# Nanobody designs against prephenate dehydrogenase

Target, prephenate dehydrogenase: MQAIIEKLNENLKVVYRQALDADKKLDELQQQGHGKFASLFTKDAGFGFEAKRFKPYVLDVAADVDALSKSEQLDEEQLKKTVFKLQQLLQLLATFK

Starting nanobody, numbered sequentially along the chain: QVQLQESGGGLVQAGGSLRLSCAASGTSLSIAIAGWYRQAPGKEREFVATINVVDYGTYADSVKGRFTISRDNAKNTVYLQMNSLKPEDTAVYYCAVLKYRRGSGELRVAYWGQGTQVTVSS

Co-folded model of the target and the binder:
Amino acid sequence: MQAIIEKLNENLKVVYRQALDADKKLDELQQQGHGKFASLFTKDAGFGFEAKRFKPYVLDVAADVDALSKSEQLDEEQLKKTVFKLQQLLQLLATFK
Amino acid sequence: QVQLQESGGGLVQAGGSLRLSCAASGTSLSIAIAGWYRQAPGKEREFVATINVVDYGTYADSVKGRFTISRDNAKNTVYLQMNSLKPEDTAVYYCAVLKYRRGSGELRVAYWGQGTQVTVSS
């Protein structure tokens, strides 16, 4: 369990930095009048909300990781949901340029 | 472009062990879902194992307890350690990189390797 939490936090650091950079680019594009932005994820992505920037999604995953780290036993279902959300963020940010 | 190169296949006796390797280029396995699939002659390609970004492995029931998936991020390589091999494990084994389909959350294979033959004799 502790090794999984450590890997989750390592991935959160990567995602957080990438999200800040991506959100700056989205802000620049909006200031330049480059159209409307759709939500970054649809309802099937597991977040329970929609946003046009990355930071709210990263904070949502961070809250999940914090909850997992404070549990005495690993909740496997919650872990699967958290990794699902994290992996989708990693995947989308990797294609964002 | 993404390339996946499998190695380590061959002929092995039942009860034996074999380790498959899959070296990736054009994508980083450290942030990917990687997996192994296999296809026996005349059968559909079937799931064997995946490893996610936190090194959590998921296995088909037929191989659970015998096979172990792992990765070495420094070598950008994923492995399949196959122990207690049986003749029914005979197949072409394919390395895969998986992605979630945006919008649906469906996990799909985005890239396939060329495959490596594993033959288990009785």
């Amino acid at each position: 369990m502790q090794a999984i939490i450590e890997k989750l936090n390592e991935n959160l650091k990567v995602v957080y930095r990438q999200a800040l950079d991506a959100d700056k680019k989205l802000d620049e594009l909006q200031q330049q009048g480059h159209g409307k932005f759709a939500s970054l994820f649809t309802k099937d992505a597991g977040f329970g909300f929609e946003a046009k920037r990355f930071k709210p999604y990263v904070l949502d995953v961070a809250a999940d990781v914090d909850a997992l780290s404070k549990s005495e036993q690993l909740d496997e279902e919650q872990l699967k949901k958290t990794v699902f959300k994290l992996q989708q963020l990693l995947q989308l940010l990797a294609t964002f340029k | 472009q993404v390339q996946l190169q499998e190695s380590g296949g061959g002929l092995v006796q039942a009860g034996g062990s074999l380790r498959l390797s899959c070296a990736a280029s054009g994508t980083s396995l450290s942030i990917a879902i990687a997996g192994w699939y296999r296809q026996a002659p005349g059968k559909e390609r079937e799931f064997v194992a995946t490893i996610n970004v936190v090194d959590y492995g998921t296995y088909a029931d037929s191989v659970k307890g015998r096979f172990t998936i792992s990765r070495d991020n420094a070598k950008n390589t994923v492995y399949l350690q196959m122990n207690s091999l049986k003749p029914e494990d005979t197949a072409v084994y394919y390395c895969a990189v998986l992605k979630y389909r945006r919008g649906s959350g469906e996990l799909r294979v985005a890239y396939w390797g060329q495959g490596t033959q594993v033959t288990v004799s009785s």

All structures and binding effects described here were predicted by computation, not measured.

## D55G and S104D

In the starting binder, the first baseline, D55 in CDR2 lay against target K7 and formed a salt bridge with it, while S104 in CDR3 grazed target D44. Within the binder, D55G and S104D together decreased predicted affinity. No reliable pose emerged. Glycine gave up the charge pair and aspartate put one acid near another, so either could have been responsible.

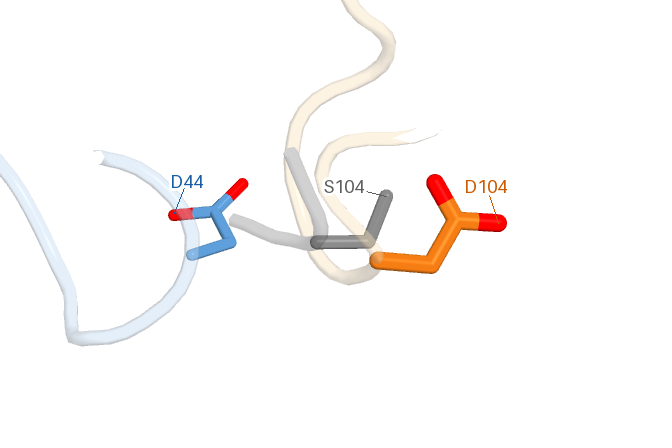
S104D beside target D44, with the old side chain in gray, the new one in orange and target residues in blue. Each close-up shows one of several predicted models, with close polar atoms joined by dashes; the discussion ignores those that don't recur across predictions.

## I31T, V54N and R102Q

Binder I31 in CDR1 rested on target L90 and hydrogen-bonded through its backbone to Q87. Binder V54 sat against target K7, L8 and V83, and binder R102 touched target L92 and bonded to the L40 backbone. Were the binder to take on I31T, V54N and R102Q, the predicted result would be a large loss of binding. The variant could not be placed confidently. Two greasy contacts had turned polar, a plausible cost, though R102Q may have contributed.

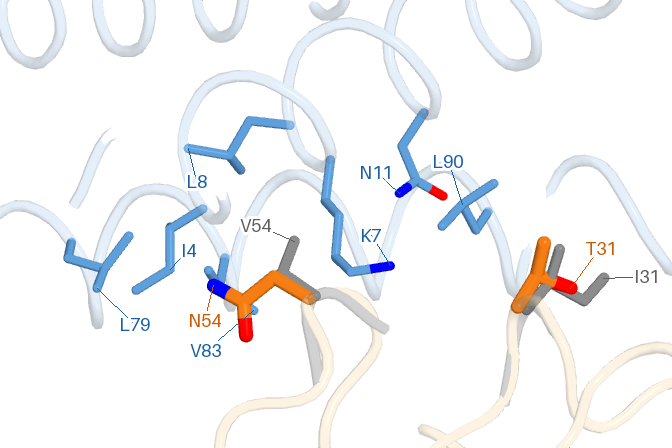
V54N and I31T, overlaid on the baseline pose, near target K7, L8, V83 and L90.

## I31V, D55T and G105V

These mutations altered the binder's I31 on target L90, its D55 opposite target K7, and its G105, which skimmed target D44, F84 and Q88. Against the baseline, the design was predicted to be much weaker. Its pose was uncertain. A shorter side chain at 31, the missing charge at 55 and a branched residue in a glycine's place were all possible causes.

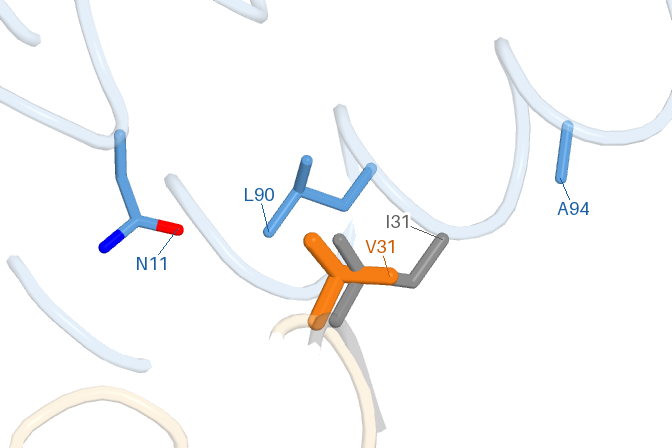
I31V with target N11, L90 and A94.

## D55R

This mutation reversed the charge of binder D55, the salt-bridge partner of target K7. D55R weakened predicted binding. No dependable pose resulted, but the single change pointed to charge: arginine could not pair with the lysine and probably repelled it. That reading fitted the earlier losses with neutral residues here.

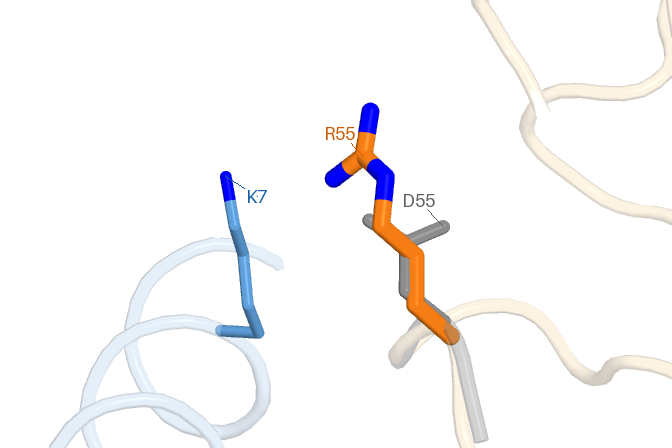
D55R next to target K7.

## V53Q and D55Q

Binder V53 in CDR2 nestled against target Q87 and L90, two positions from the D55 link to target K7. With V53Q and D55Q included, the binder was expected to fall far short of the baseline. The prediction settled on no clear pose. Glutamine likely suited the leucine surface less well than valine, and at 55 it offered no charge.

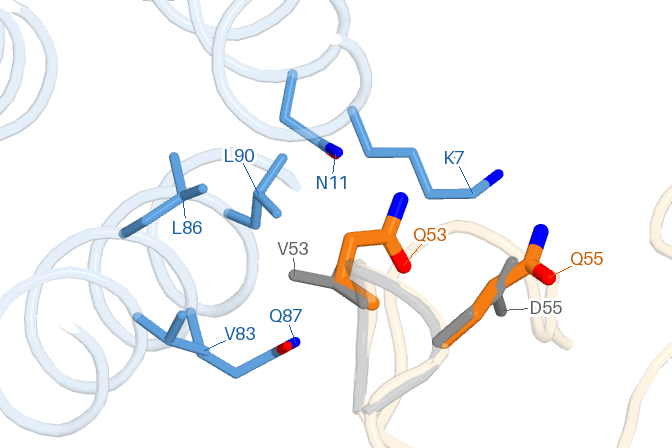
V53Q and D55Q, overlaid on the baseline pose, with target K7, V83, Q87 and L90.

## Y100F

Binder Y100 in CDR3 laid its ring against target F84, Q87 and Q88, and its backbone bonded to Q91. Y100F gave what was likely a far better binder in the predictions, and it became the baseline.

F100 kept those contacts and also leaned on target Q91. Hydrogen bonds appeared elsewhere, from the binder's V53 backbone to target Q87, Y56 to target E76, and S104 to target D44. Only a hydroxyl had been removed, which suggested that a fully nonpolar ring seated better here and let the surrounding loops settle.

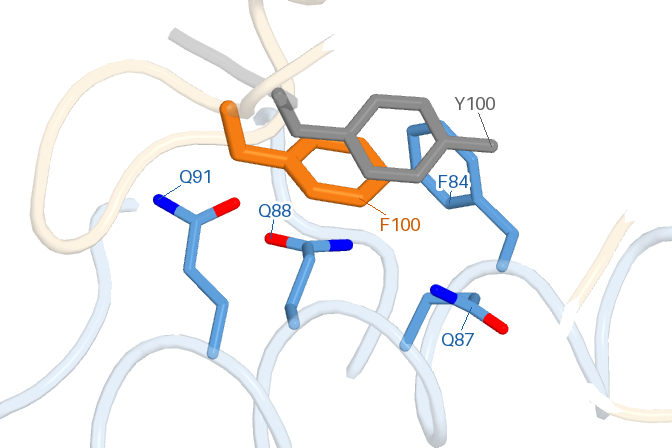
Y100F among target F84, Q87, Q88 and Q91.

## A32F

Binder A32 in CDR1 made only glancing contact with target Q87. Within the binder, the A32F change lowered predicted affinity. The new ring reached target Q91, while binder K99 lost its contact with that residue. The ring may have traded one contact for another, though this did not fully explain the decline.

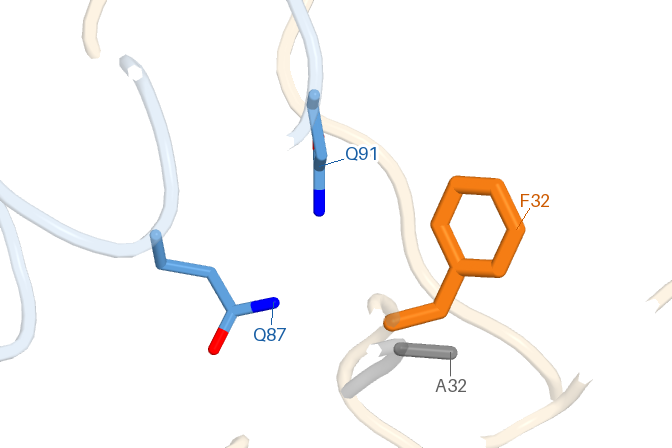
A32F near target Q87 and Q91.

## A32F, T58D and S104R

A32F was combined with mutations at binder T58 in CDR2, which had no lasting target contact, and binder S104, which now bonded to target D44. Were the binder to adopt all three, a loss of binding would be expected.

D58 gained a salt bridge to target K80, but R104 only brushed target T42, D44 and Q88. F32 again met target Q91, this time with binder F100 losing its packing there. Since A32F had been unfavorable alone, the result said little about the other two mutations.

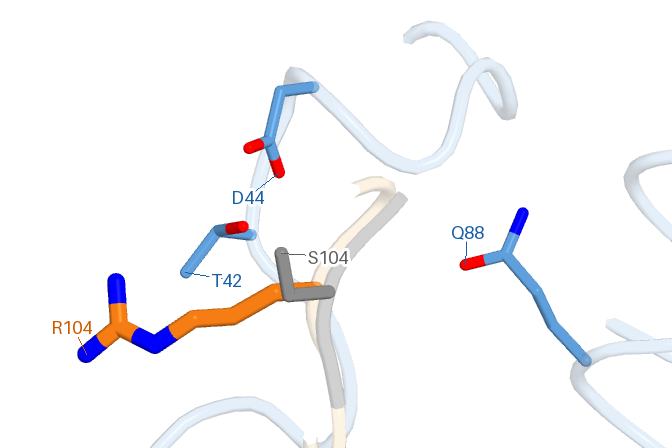
S104R with target T42, D44 and Q88.

## I33Q, T58E and S104R

Binder I33 in CDR1 lay against target Q87, T58 had no stable partner, and S104 bonded to target D44. Compared with the baseline, I33Q, T58E and S104R were predicted to bind more strongly, and all three were carried forward.

E58 both lay along target K80 and formed a salt bridge with it, whereas Q33 and R104 touched the target only lightly. Binder I31 gained packing on target L90, and binder Y56 on target I4. Target Q87 gained a backbone hydrogen bond from binder L98 but lost those from I31 and V53. The new charge pair was a plausible contributor, though no mutation was isolated.

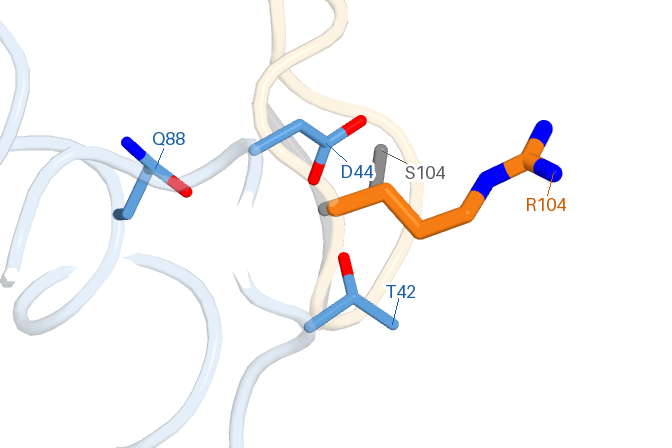
S104R alongside target T42, D44 and Q88.

## S30I, A32S and R104Y

All three binder positions were peripheral: S30 skimmed target N11 and L90, A32 target Q87, and R104 target T42, D44 and Q88. S30I, A32S and R104Y sharply weakened predicted binding. No trustworthy pose remained, and such light contacts did not explain so large a drop. Altered loop shape or the loss of a positive charge near target D44 may have mattered.

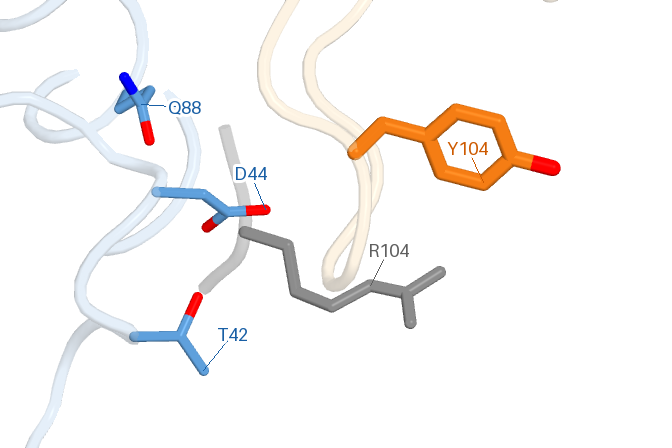
R104Y, overlaid on the baseline pose, near target T42, D44 and Q88.

## A32Y, E58D and F100Y

Binder A32 grazed target Q87, binder E58 paired with target K80, and binder F100 contacted target F84, Q87, Q88 and Q91. As long as A32Y, E58D and F100Y were included, the binder was predicted to underperform the baseline by a wide margin.

Y32 reached target Q91, and binder K99 lost its contact there. D58 kept the salt bridge, but neither it nor binder Y56 packed against target K80 any longer. Y100 bonded to target D44 and touched A45, giving up its packing on Q87 and Q91. Given the earlier effect of Y100F alone, the restored hydroxyl was the leading suspect, despite its new hydrogen bond.

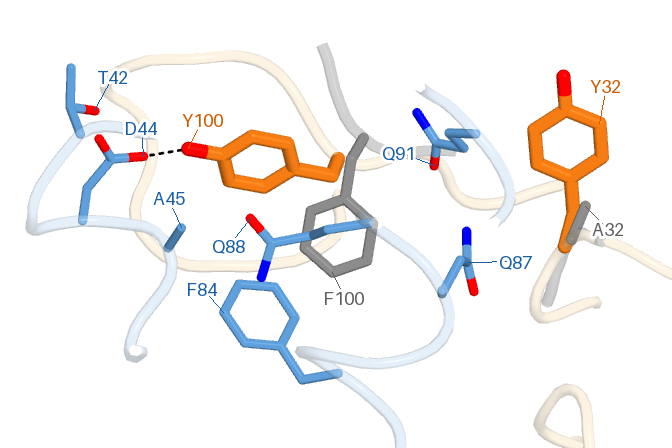
F100Y and A32Y with target D44, A45, F84, Q87, Q88 and Q91.

## N52T, E58Y and R102E

Binder N52 rested on target V83 and E58 paired with target K80, while R102 now lay on target L92 and bonded to T95. With N52T, E58Y and R102E, the modelled binder was likely far poorer than the baseline.

Each new side chain still touched its packing partner, but the K80 salt bridge and T95 hydrogen bond were gone. Binder Y56 exchanged target K80 for L74, and binder D55 stopped packing on target K7. Preserved packing apparently could not replace the polar links.

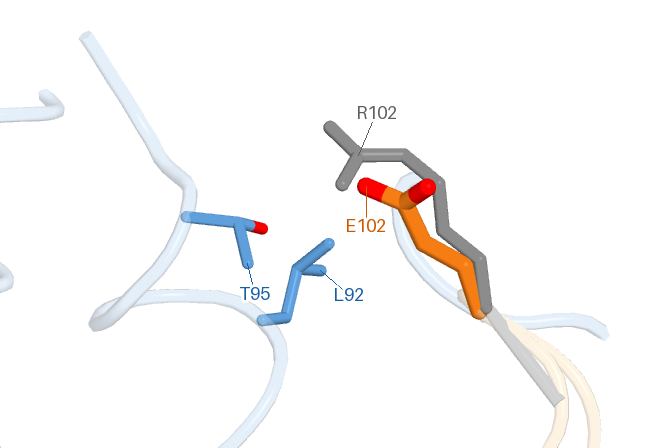
R102E with target L92 and T95.

## F100D, G103R and G105A

Within CDR3, F100 covered the patch around target F84, and the backbones of G103 and G105 bonded to target T42 and D44, respectively. Together, F100D, G103R and G105A greatly decreased predicted affinity. No convincing pose was found. Replacing the ring with a charge was probably costly, and side chains on the glycines may have obstructed the close backbone approach.

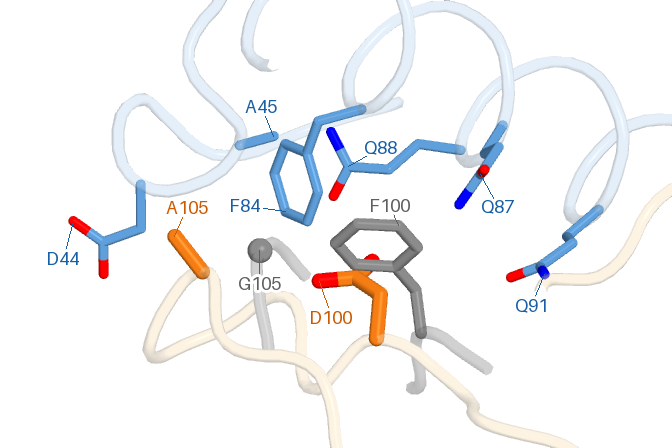
F100D and G105A with target D44, A45, F84, Q87, Q88 and Q91.

## S30I, R102L and L107S

Binder S30 lightly touched target N11 and L90, binder R102 engaged target L92 and T95, and binder L107 in CDR3 grazed target Q87. Were the binder to carry S30I, R102L and L107S, predicted binding would fall steeply. The pose was unresolved. Leucine could not supply arginine's hydrogen bond, but S30I had also appeared in an earlier large loss, so the cause stayed open.

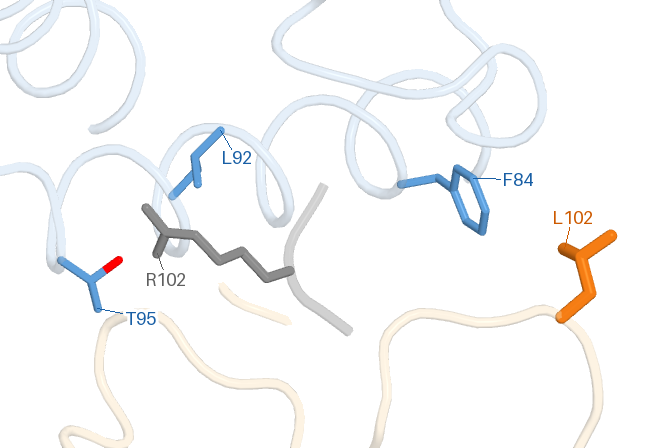
R102L, overlaid on the baseline pose, near target F84, L92 and T95.

## Q33E and E58D

Binder Q33 sat at the edge of target Q87, and binder E58 ran along target K80. Set against the baseline, Q33E with E58D was computed to be much weaker. The design had no reliable pose. Aspartate at 58 had reached the lysine in earlier designs, so suspicion fell more on the new charge at 33, although the shorter acid could have added to the loss.

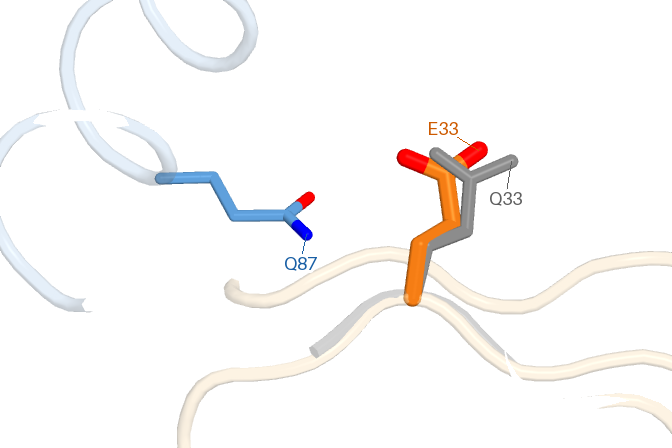
Q33E, overlaid on the baseline pose, beside target Q87.

## K99S, G103M and G105N

Binder K99 leaned on target Q91, while binder G103 and G105 made backbone bonds to target T42 and D44. K99S, G103M and G105N severely weakened modelled binding. The binder could not be positioned with confidence. As with the previous replacement of both glycines, added side chains may have crowded the target or changed the CDR3 turn, but neither design tested the glycines alone.

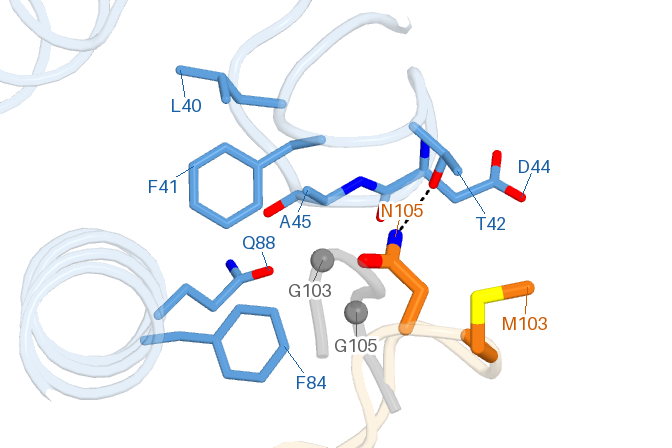
G105N and G103M with target L40, F41, T42, D44, F84 and Q88.

## A32Y and A34V

In the binder's CDR1, A32 skimmed target Q87 and A34 had no persistent target contact. With A32Y and A34V included, the binder was predicted to outbind the baseline, and both were kept.

Y32 rested on target Q91, while V34 stayed clear of the target. Binder I31 gained packing and a backbone bond to target Q91, and binder Q33 bonded to target Q87. In exchange, binder Y56 left target I4, E58 stopped packing on target K80, and L98 lost its backbone bond to target Q87. Aromatics at 32 had previously appeared only in poorer designs, so V34 may have helped by shaping the loop, though neither mutation was tested alone.

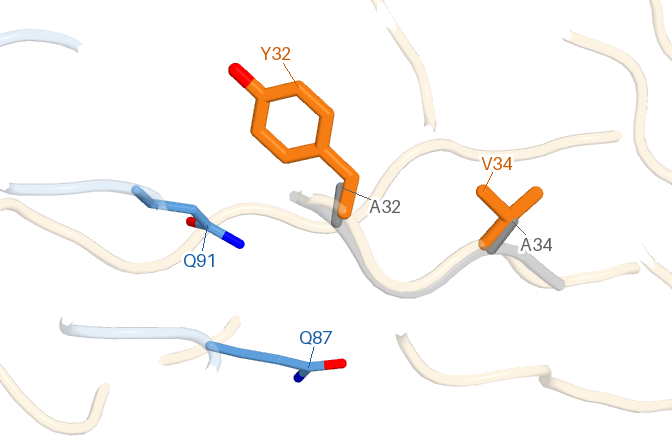
A32Y and A34V with target Q87 and Q91.

## What the predictions favor

The best design combined A32Y, I33Q, A34V, T58E, Y100F and S104R. It had a confidently modelled interface and was predicted to bind far better than the starting nanobody.

Final sequence: QVQLQESGGGLVQAGGSLRLSCAASGTSLSIYQVGWYRQAPGKEREFVATINVVDYGEYADSVKGRFTISRDNAKNTVYLQMNSLKPEDTAVYYCAVLKFRRGRGELRVAYWGQGTQVTVSS

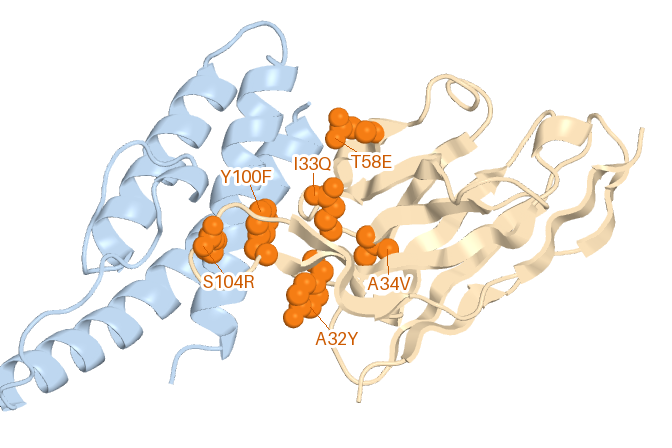
The final complex, with the target in pale blue, the binder in pale orange and side chains that differ from the start as orange spheres.

The predictions most clearly favored phenylalanine at binder position 100, against target F84, Q87 and Q88, and an acid at 55, opposite target K7. The best design also paired binder E58 with target K80 and R104 with target D44, although those mutations were never isolated.

Nonpolar binder residues carried much of the remaining interface: I31 and V53 on target L90, and V54 on target I4, K7, L8 and V83. Binder Y56 packed on target L79 and K80 and bonded to E76, Q33 bonded to target Q87, and R102 reached target L92 and T95. Glycines at 103 and 105 accompanied close backbone bonds to target T42 and D44.

The predictions argued against a positive charge at binder 55, tyrosine at 100, and phenylalanine alone at 32; tyrosine at 32 was favored only alongside V34. Less certainly, because the mutations came in groups, they disfavored neutral residues at 55, polar residues at 31, 53 and 54, acids at 33 and 100, isoleucine at 30, and replacing R102, G103 or G105.